# A helical minibinder against a SlyX homolog

The binder covers a long, narrow strip of helix on the SlyX homolog from an Alphaproteobacteria bacterium. Leucines and isoleucines run down this strip, interrupted midway by a patch of amide side chains and flanked by acidic residues, with a tryptophan near the far end.

Target sequence: MSDATDLEQKLFDLEAQIAIQNRTIDELSDTLADQWQKIDKLTRQVSKLNDRLAAAEGDLHTVLPQDRPPPHY

Starting binder, 75 residues: MSKKSKKSSKEKKLKKKIKKLAKKQLKKSKKRLKDAEKTRAEAIKNGRANPIVMAIADKLISALEQNIKQLEAAL

This is the structural model for those sequences.
Amino acid sequence: MSDATDLEQKLFDLEAQIAIQNRTIDELSDTLADQWQKIDKLTRQVSKLNDRLAAAEGDLHTVLPQDRPPPHY
Amino acid sequence: MSKKSKKSSKEKKLKKKIKKLAKKQLKKSKKRLKDAEKTRAEAIKNGRANPIVMAIADKLISALEQNIKQLEAAL
């Protein structure tokens, strides 16, 4: 395994292995980044729905007027 | 300069090239591993760690660890 032909084959195999491994790692990195963006988008959508729900609940609580007239003196 | 010495010089050049390539890629993979671990830890700290994202992050970290192990064996 020490002659130049064997070393040239080892170099070729290492280059091929590096290319395959980098492709797999890049795909996993891209998938992870895409999933983070989806989570951020969903989190913002949930927050907006929660704000709308809180506003709707506030409207129900304001069925009893907050601006009551001052007592008649 | 013997025939034997010239053949040994070519083999030394190839061995150095293989080592340089493996060391260069090893440095890149170790940096990517560190970054992936930091991102994973920040996701847990920020409450963004769902099972699907954590599984993908764990696969990425495992792939980088295996890649580093294989590159170290090539040295």
């Amino acid at each position: 395994m020490s002659d130049a032909t064997d070393l040239e084959q080892k170099l070729f195999d290492l280059e091929a292995q590096i290319a395959i491994q980098n492709r797999t790692i890049d795909e996993l990195s891209d998938t992870l980044a895409d999933q983070w963006q989806k989570i951020d988008k969903l989190t913002r959508q949930v927050s907006k729905l929660n704000d709308r729900l809180a506003a709707a609940e506030g409207d129900l609580h304001t069925v009893l007027p907050q601006d009551r007239p001052p007592p008649h003196y | 300069m013997s025939k034997k010495s010239k053949k040994s010089s070519k083999e030394k050049k190839l061995k150095k090239k293989i080592k340089k390539l493996a060391k260069k890629q090893l440095k890149k993979s170790k940096k990517r591993l560190k970054d992936a671990e930091k991102t994973r830890a920040e996701a847990i700290k920020n409450g963004r760690a769902n099972p699907i994202v954590m599984a993908i992050a764990d696969k990425l970290i495992s792939a980088l660890e295996q890649n580093i192990k294989q590159l170290e064996a090539a040295l």

Every structure and every effect on binding described here is computed rather than measured.

The binder lays two helices along the strip. Helix 1 begins over target A4, L7 and L11 and runs toward target W36, where a loop turns the chain. Helix 2 returns past target L32, L28 and I25 to the amides of target Q21 and Q17. Each round makes substitutions in the best design so far, called the reference, and is judged against it.

Round 1. Per the calculations, L60V+A63V+L64D appears to be neutral for binding. All three sit in helix 2, near target I25. The shorter binder V60 keeps target L28 but no longer reaches I25, while binder V63 picks up I25, which the alanine only grazed. Binder D64 still lies against that isoleucine, though a carboxylate is an unnatural partner for it. Elsewhere, binder V53 takes over from A57 at target L32, and the losses include the hydrogen bond from binder N67 to target Q21. Gains and losses may simply cancel, and the starting design remains the reference.

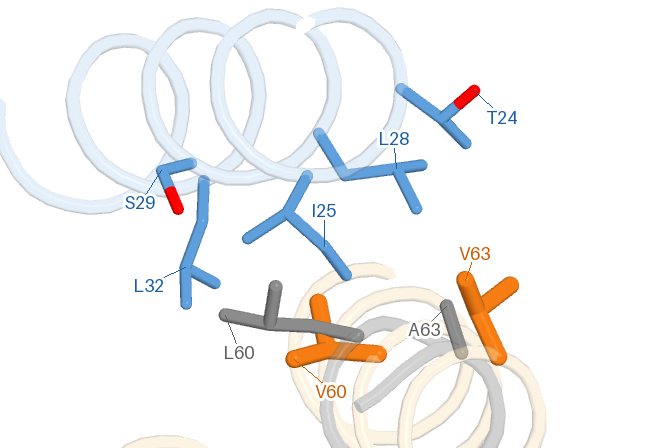
L60V and A63V beside target I25, L28 and L32, with old side chains in gray, new ones in orange and target residues in blue. Only one of the repeated predictions is pictured each time, with dashes for its possible hydrogen bonds; the discussion ignores those that don't recur across predictions.

Round 2. The A74K mutant honestly looks like an improvement in predicted binding. At the end of helix 2, the alanine hardly reaches target K10 and L14. The lysine rests against target L14 and hydrogen bonds to target Q17. A long aliphatic stem with a polar tip plausibly suits this spot, where hydrophobic surface meets the amide patch, even though a few contacts lapse elsewhere, including the bond from binder N67 to target Q21. A74K is carried forward.

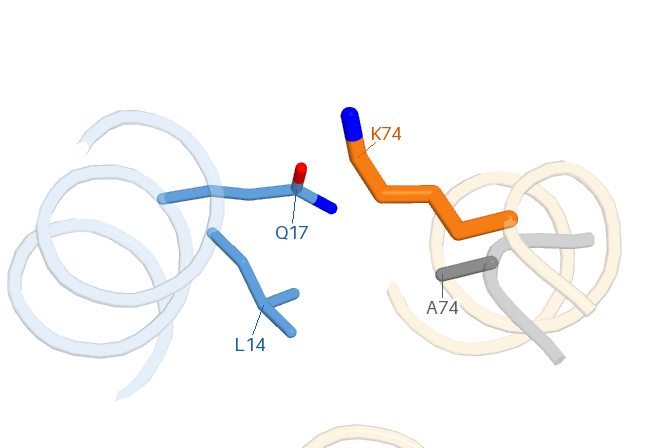
A74K with target L14 and Q17.

Round 3. With N46Q+V53L+N67Q, the modelled interface is likely better than that of the reference. Each side chain grows by one carbon. Binder Q46, at the end of helix 1, reaches target W36, whereas the asparagine had no steady partner. Early in helix 2, binder L53 keeps the valine's contacts with target Q35, W36 and I39 and adds L32. Binder N67 only leaned on target Q21, but Q67 hydrogen bonds to target Q21 and N22 and also meets I25. Binder T39 and E42 settle against target L32 and W36, respectively. Extra reach probably fills gaps between the chains, but this round cannot divide the credit. All three substitutions join A74K in the new reference.

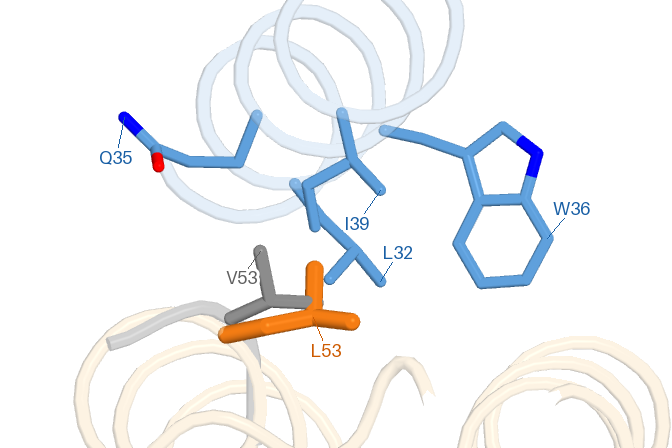
V53L among target L32, Q35, W36 and I39.

Round 4. As far as binding the target goes, Q70E is predicted to be neutral. The binder's glutamine in helix 2 hydrogen bonds to target Q17 and Q21, and so does the glutamate. Those target amides can donate to either a carbonyl or a carboxylate, which may be why the charge matters little. The reference keeps Q70.

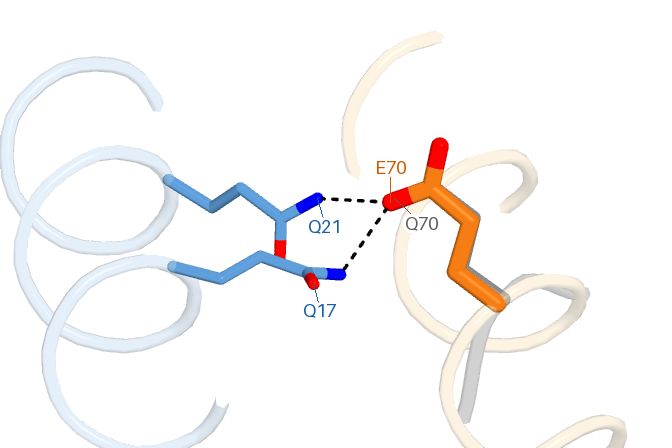
Q70E with target Q17 and Q21.

Round 5. The binder is altered by K15E, and its predicted grip on the target stays as it was. Either residue at this helix 1 position lies against target L7. The contact presumably uses the aliphatic part of the side chain, leaving the charge at the tip free to vary. The substitution is not kept.

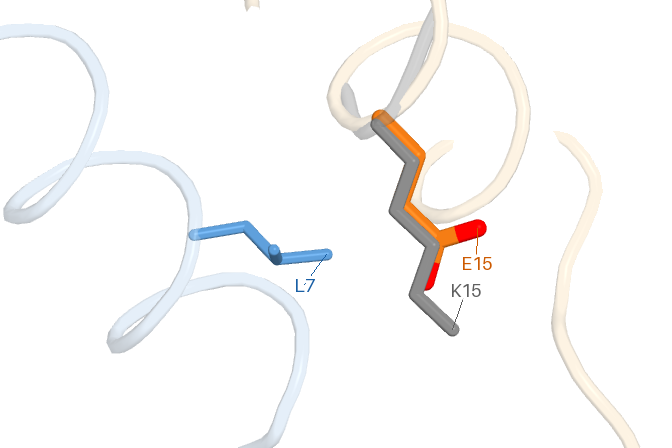
K15E next to target L7.

Round 6. In the presence of S29A+R32K+K59A, computed binding appears unaffected. Binder position 29 in helix 1 has no lasting contact with the target before or after. A turn further on, binder K32 preserves the arginine's salt bridge to target D26, and in helix 2, binder A59 still touches target L28 as the lysine did. The same interactions seem to be available to different side chains, and the reference stands.

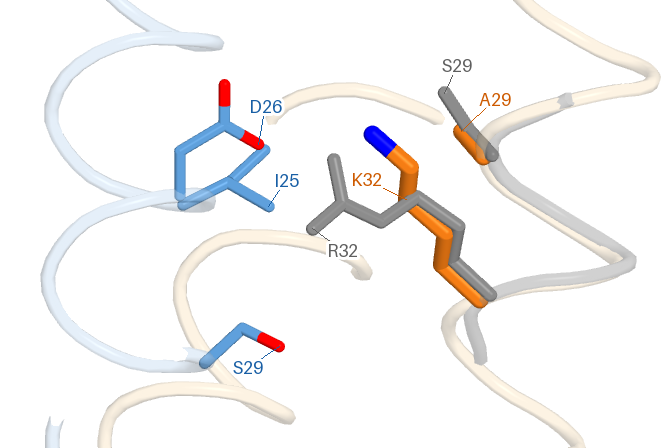
R32K and S29A opposite target I25, D26 and S29.

Round 7. By the calculations, R32K+N50T+I52N appears to make no real difference to binding. Binder K32 again pairs with target D26. In the loop, binder T50 sits against target I39, which the asparagine only brushed. At the start of helix 2, binder N52 trades the isoleucine's packing against target Q35 for a hydrogen bond to it. The new contacts bring no evident net gain, and none of the substitutions is carried forward.

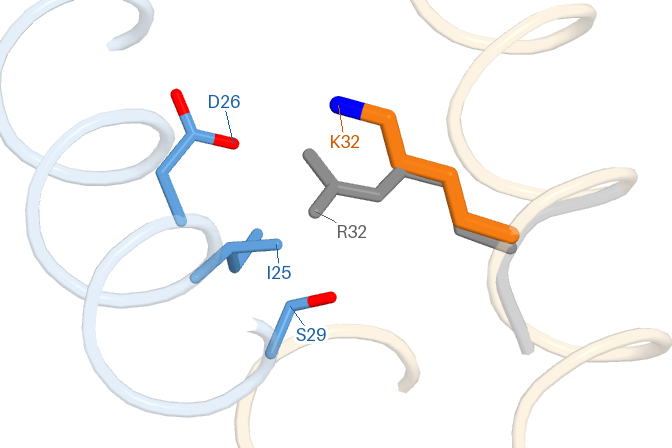
R32K with target I25, D26 and S29.

Round 8. Frankly, the L21I mutant looks like a wash in the model. Binder L21 in helix 1 spans target L14, E15 and I18. Isoleucine, which branches closer to the backbone, keeps L14 and E15 but lets go of I18. Binder Q25 and L71 also cover target I18, which may soften the loss. The reference retains leucine.

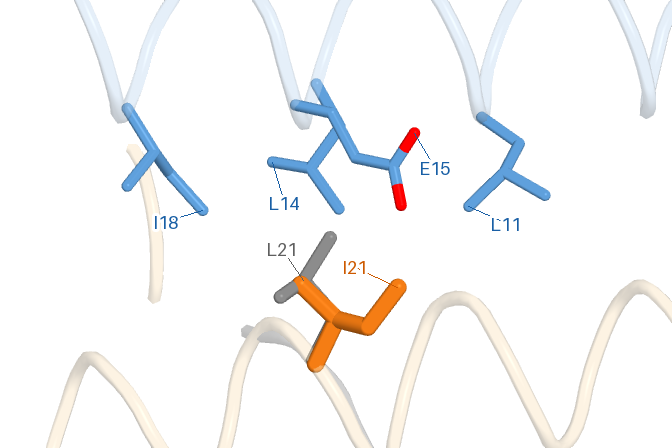
L21I facing target L11, L14, E15 and I18.

Round 9. For I56L+Q67N+K74L, the predicted interface is likely worse than that of the reference. Of these helix 2 residues, L56 keeps the isoleucine's contacts with target T31, L32 and Q35, and L74 rests on target L14 as the lysine did. Binder N67 still hydrogen bonds to target Q21 but loses target N22 and I25, and binder L71 comes away from target I18. The contacts suggest the shortened amide at position 67 as a cause, although it is not tested alone. The set is dropped.

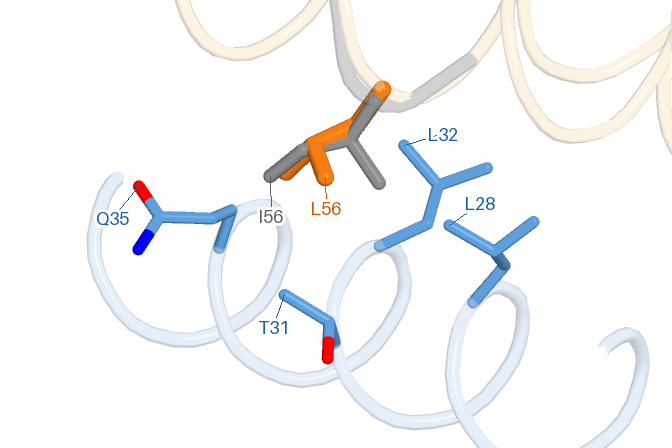
I56L against target L28, T31, L32 and Q35.

Round 10. Where binding is concerned, K17R+E42A+I56L is expected to be neutral. In helix 1, binder R17 lies on target L11 just as the lysine did, while A42 gives up most of the glutamate's contact with target W36. Binder L56 again keeps the same partners, and binder Q67 slips off target I25. These losses seem affordable, and I56L now looks a less likely explanation for round 9. The reference is unchanged.

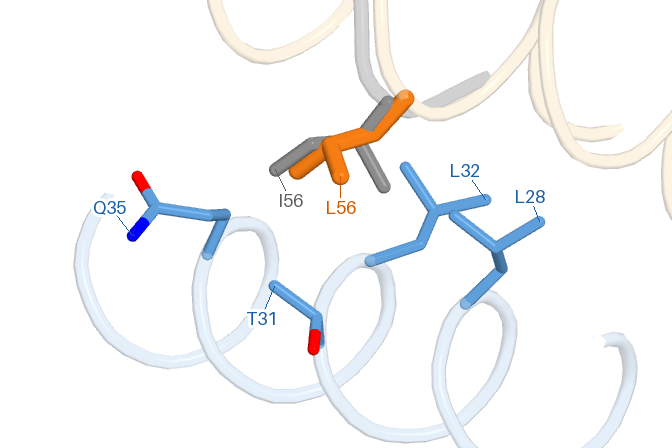
I56L with target L28, T31, L32 and Q35 around it.

Round 11. The binder is altered by K74A, which leaves its modelled hold on the target about the same. The alanine only skims target K10 and L14, while binder I18 gains a contact with target K10. This reverses round 2 without evidently giving back its gain. In the present reference the lysine touches target L14 but no longer bonds to target Q17, so its value may depend on the rest of the design. K74 stays in the reference.

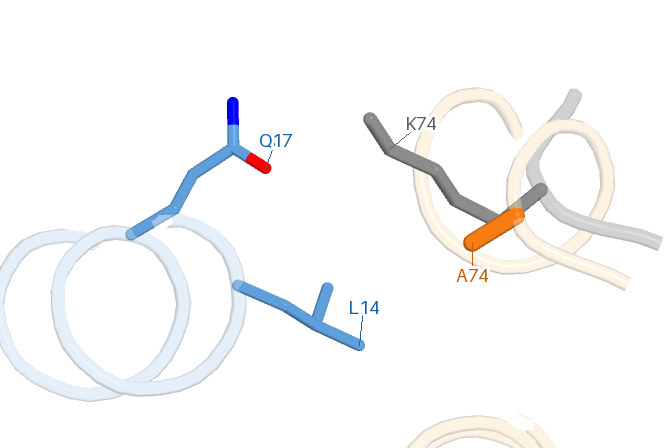
K74A near target L14 and Q17.

Round 12. With L21H+R32E+I56F present, predicted binding appears greatly diminished. The more polar binder H21 loses target I18 and scarcely meets target L14 and E15. Binder E32 replaces the salt bridge to target D26 with a negative charge close to that aspartate. The bulky binder F56 keeps target T31 and Q35 but loses L32. Binder T39 and Q67 also part from target W36 and I25, respectively. Charge repulsion and poorer hydrophobic packing could both contribute, and their shares cannot be separated. None of these substitutions is kept.

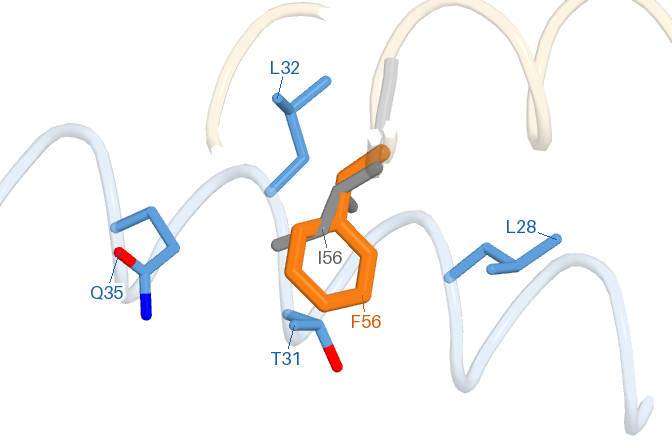
I56F beside target L28, T31, L32 and Q35.

Round 13. According to the calculations, I52N on its own appears to be neutral. As in round 7, the binder exchanges a nonpolar contact with target Q35 for a hydrogen bond. Glutamine offers both methylene groups and an amide, so either way of engaging it may be worth about the same. The reference keeps I52.

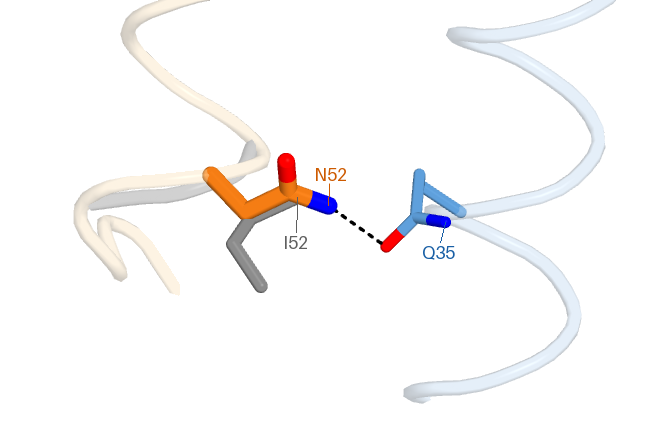
I52N with target Q35.

Round 14. The A63M+L64I+L71P mutant honestly looks like a large step backward in predicted binding. Binder M63 reaches target T24 and L28, where the alanine made little contact, and binder I64 keeps the leucine's place on target I25. Binder P71, however, leaves target I18 and finds no steady partner. Along the same helix, binder L60, Q67 and K74 lose target S29, I25 and L14, respectively, although binder R32 gains contacts with target N22 and I25. Proline lacks the backbone NH that a helix needs, so a disturbed helix 2 is a reasonable inference, but the other substitutions cannot be cleared. The reference stands.

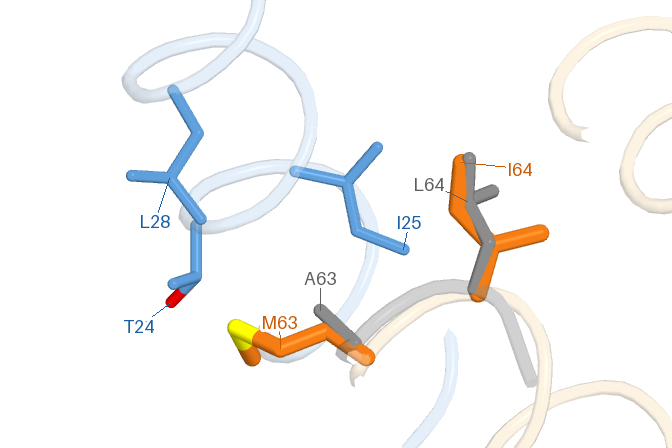
A63M and L64I near target T24, I25 and L28.

Round 15. With I56T, the computed interface is likely on a par with that of the reference. Threonine is beta-branched like isoleucine, keeps the contacts with target T31, L32 and Q35, and adds a hydrogen bond to Q35. At this partly polar site, that bond may offset the smaller hydrophobic surface. The substitution is not adopted.

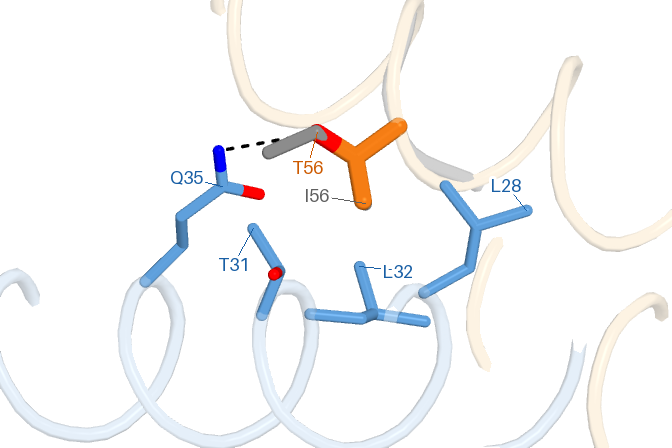
I56T among target L28, T31, L32 and Q35.

Round 16. As far as predicted binding goes, Q46N is neutral. The shorter binder side chain loses its contact with target W36, apparently at little cost. Because this undoes just one part of round 3, it suggests that the gain there comes mainly from V53L, N67Q or both. The reference keeps Q46.

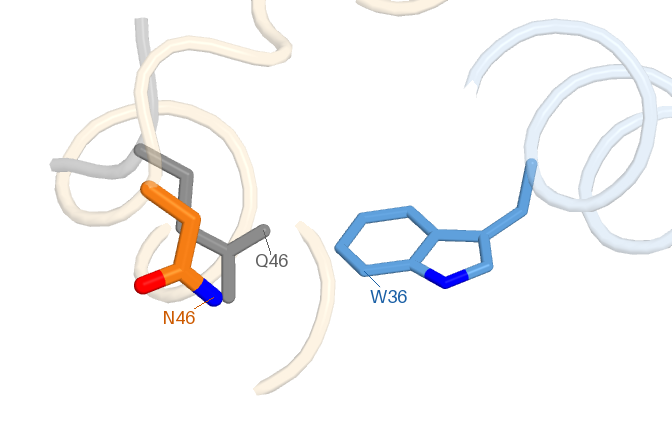
Q46N next to target W36.

The best design overall is the reference established in round 3, which carries N46Q+V53L+N67Q+A74K. It is predicted to bind far better than the starting design, and its interface is modelled with confidence.

Final binder: MSKKSKKSSKEKKLKKKIKKLAKKQLKKSKKRLKDAEKTRAEAIKQGRANPILMAIADKLISALEQQIKQLEAKL

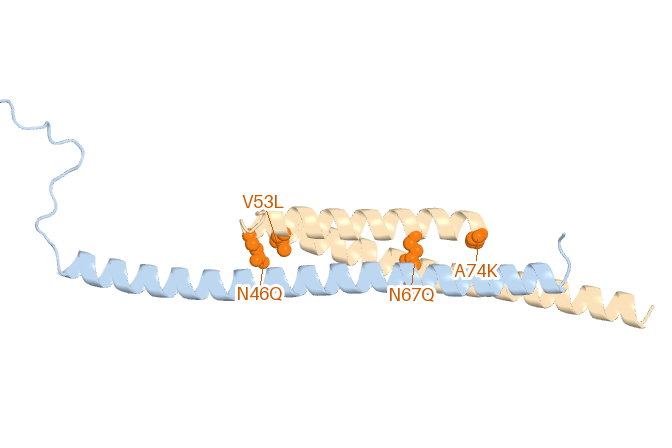
The whole final complex, with the target in pale blue, the binder in pale orange and the side chains that differ from the start as orange spheres.

Against this target, the predictions favor a binder that covers the whole hydrophobic strip with aliphatic side chains and answers its polar interruptions in kind. Binder L14, I18, L21 and L71 cover the stretch from target L7 to I18, binder L60 and L64 meet target I25, and binder L53 and I56 gather around target L32, with L53 extending to target W36 and I39. At the amide patch, the favored design uses hydrogen-bonding side chains with enough reach: glutamine at binder position 67 for target Q21 and N22, and glutamine or glutamate at 70 for target Q17 and Q21. Binder L53 and Q67 are the best-supported gains, though only as a pair, while K74 helps in one background and seems dispensable in another.

The models also place positive charges opposite the target's acids, with arginine or lysine at binder position 32 for target D26. Binder K10 and R48 pair with target E8 and D40, although neither is varied. Binder positions 15, 46 and 52 are forgiving of the changes tried, and 56 accepts leucine or threonine. What the predictions disfavor comes from combined substitutions and is therefore less certain: an acid facing target D26, histidine at binder position 21, an aromatic ring at 56, a shortened amide at 67, and proline within helix 2.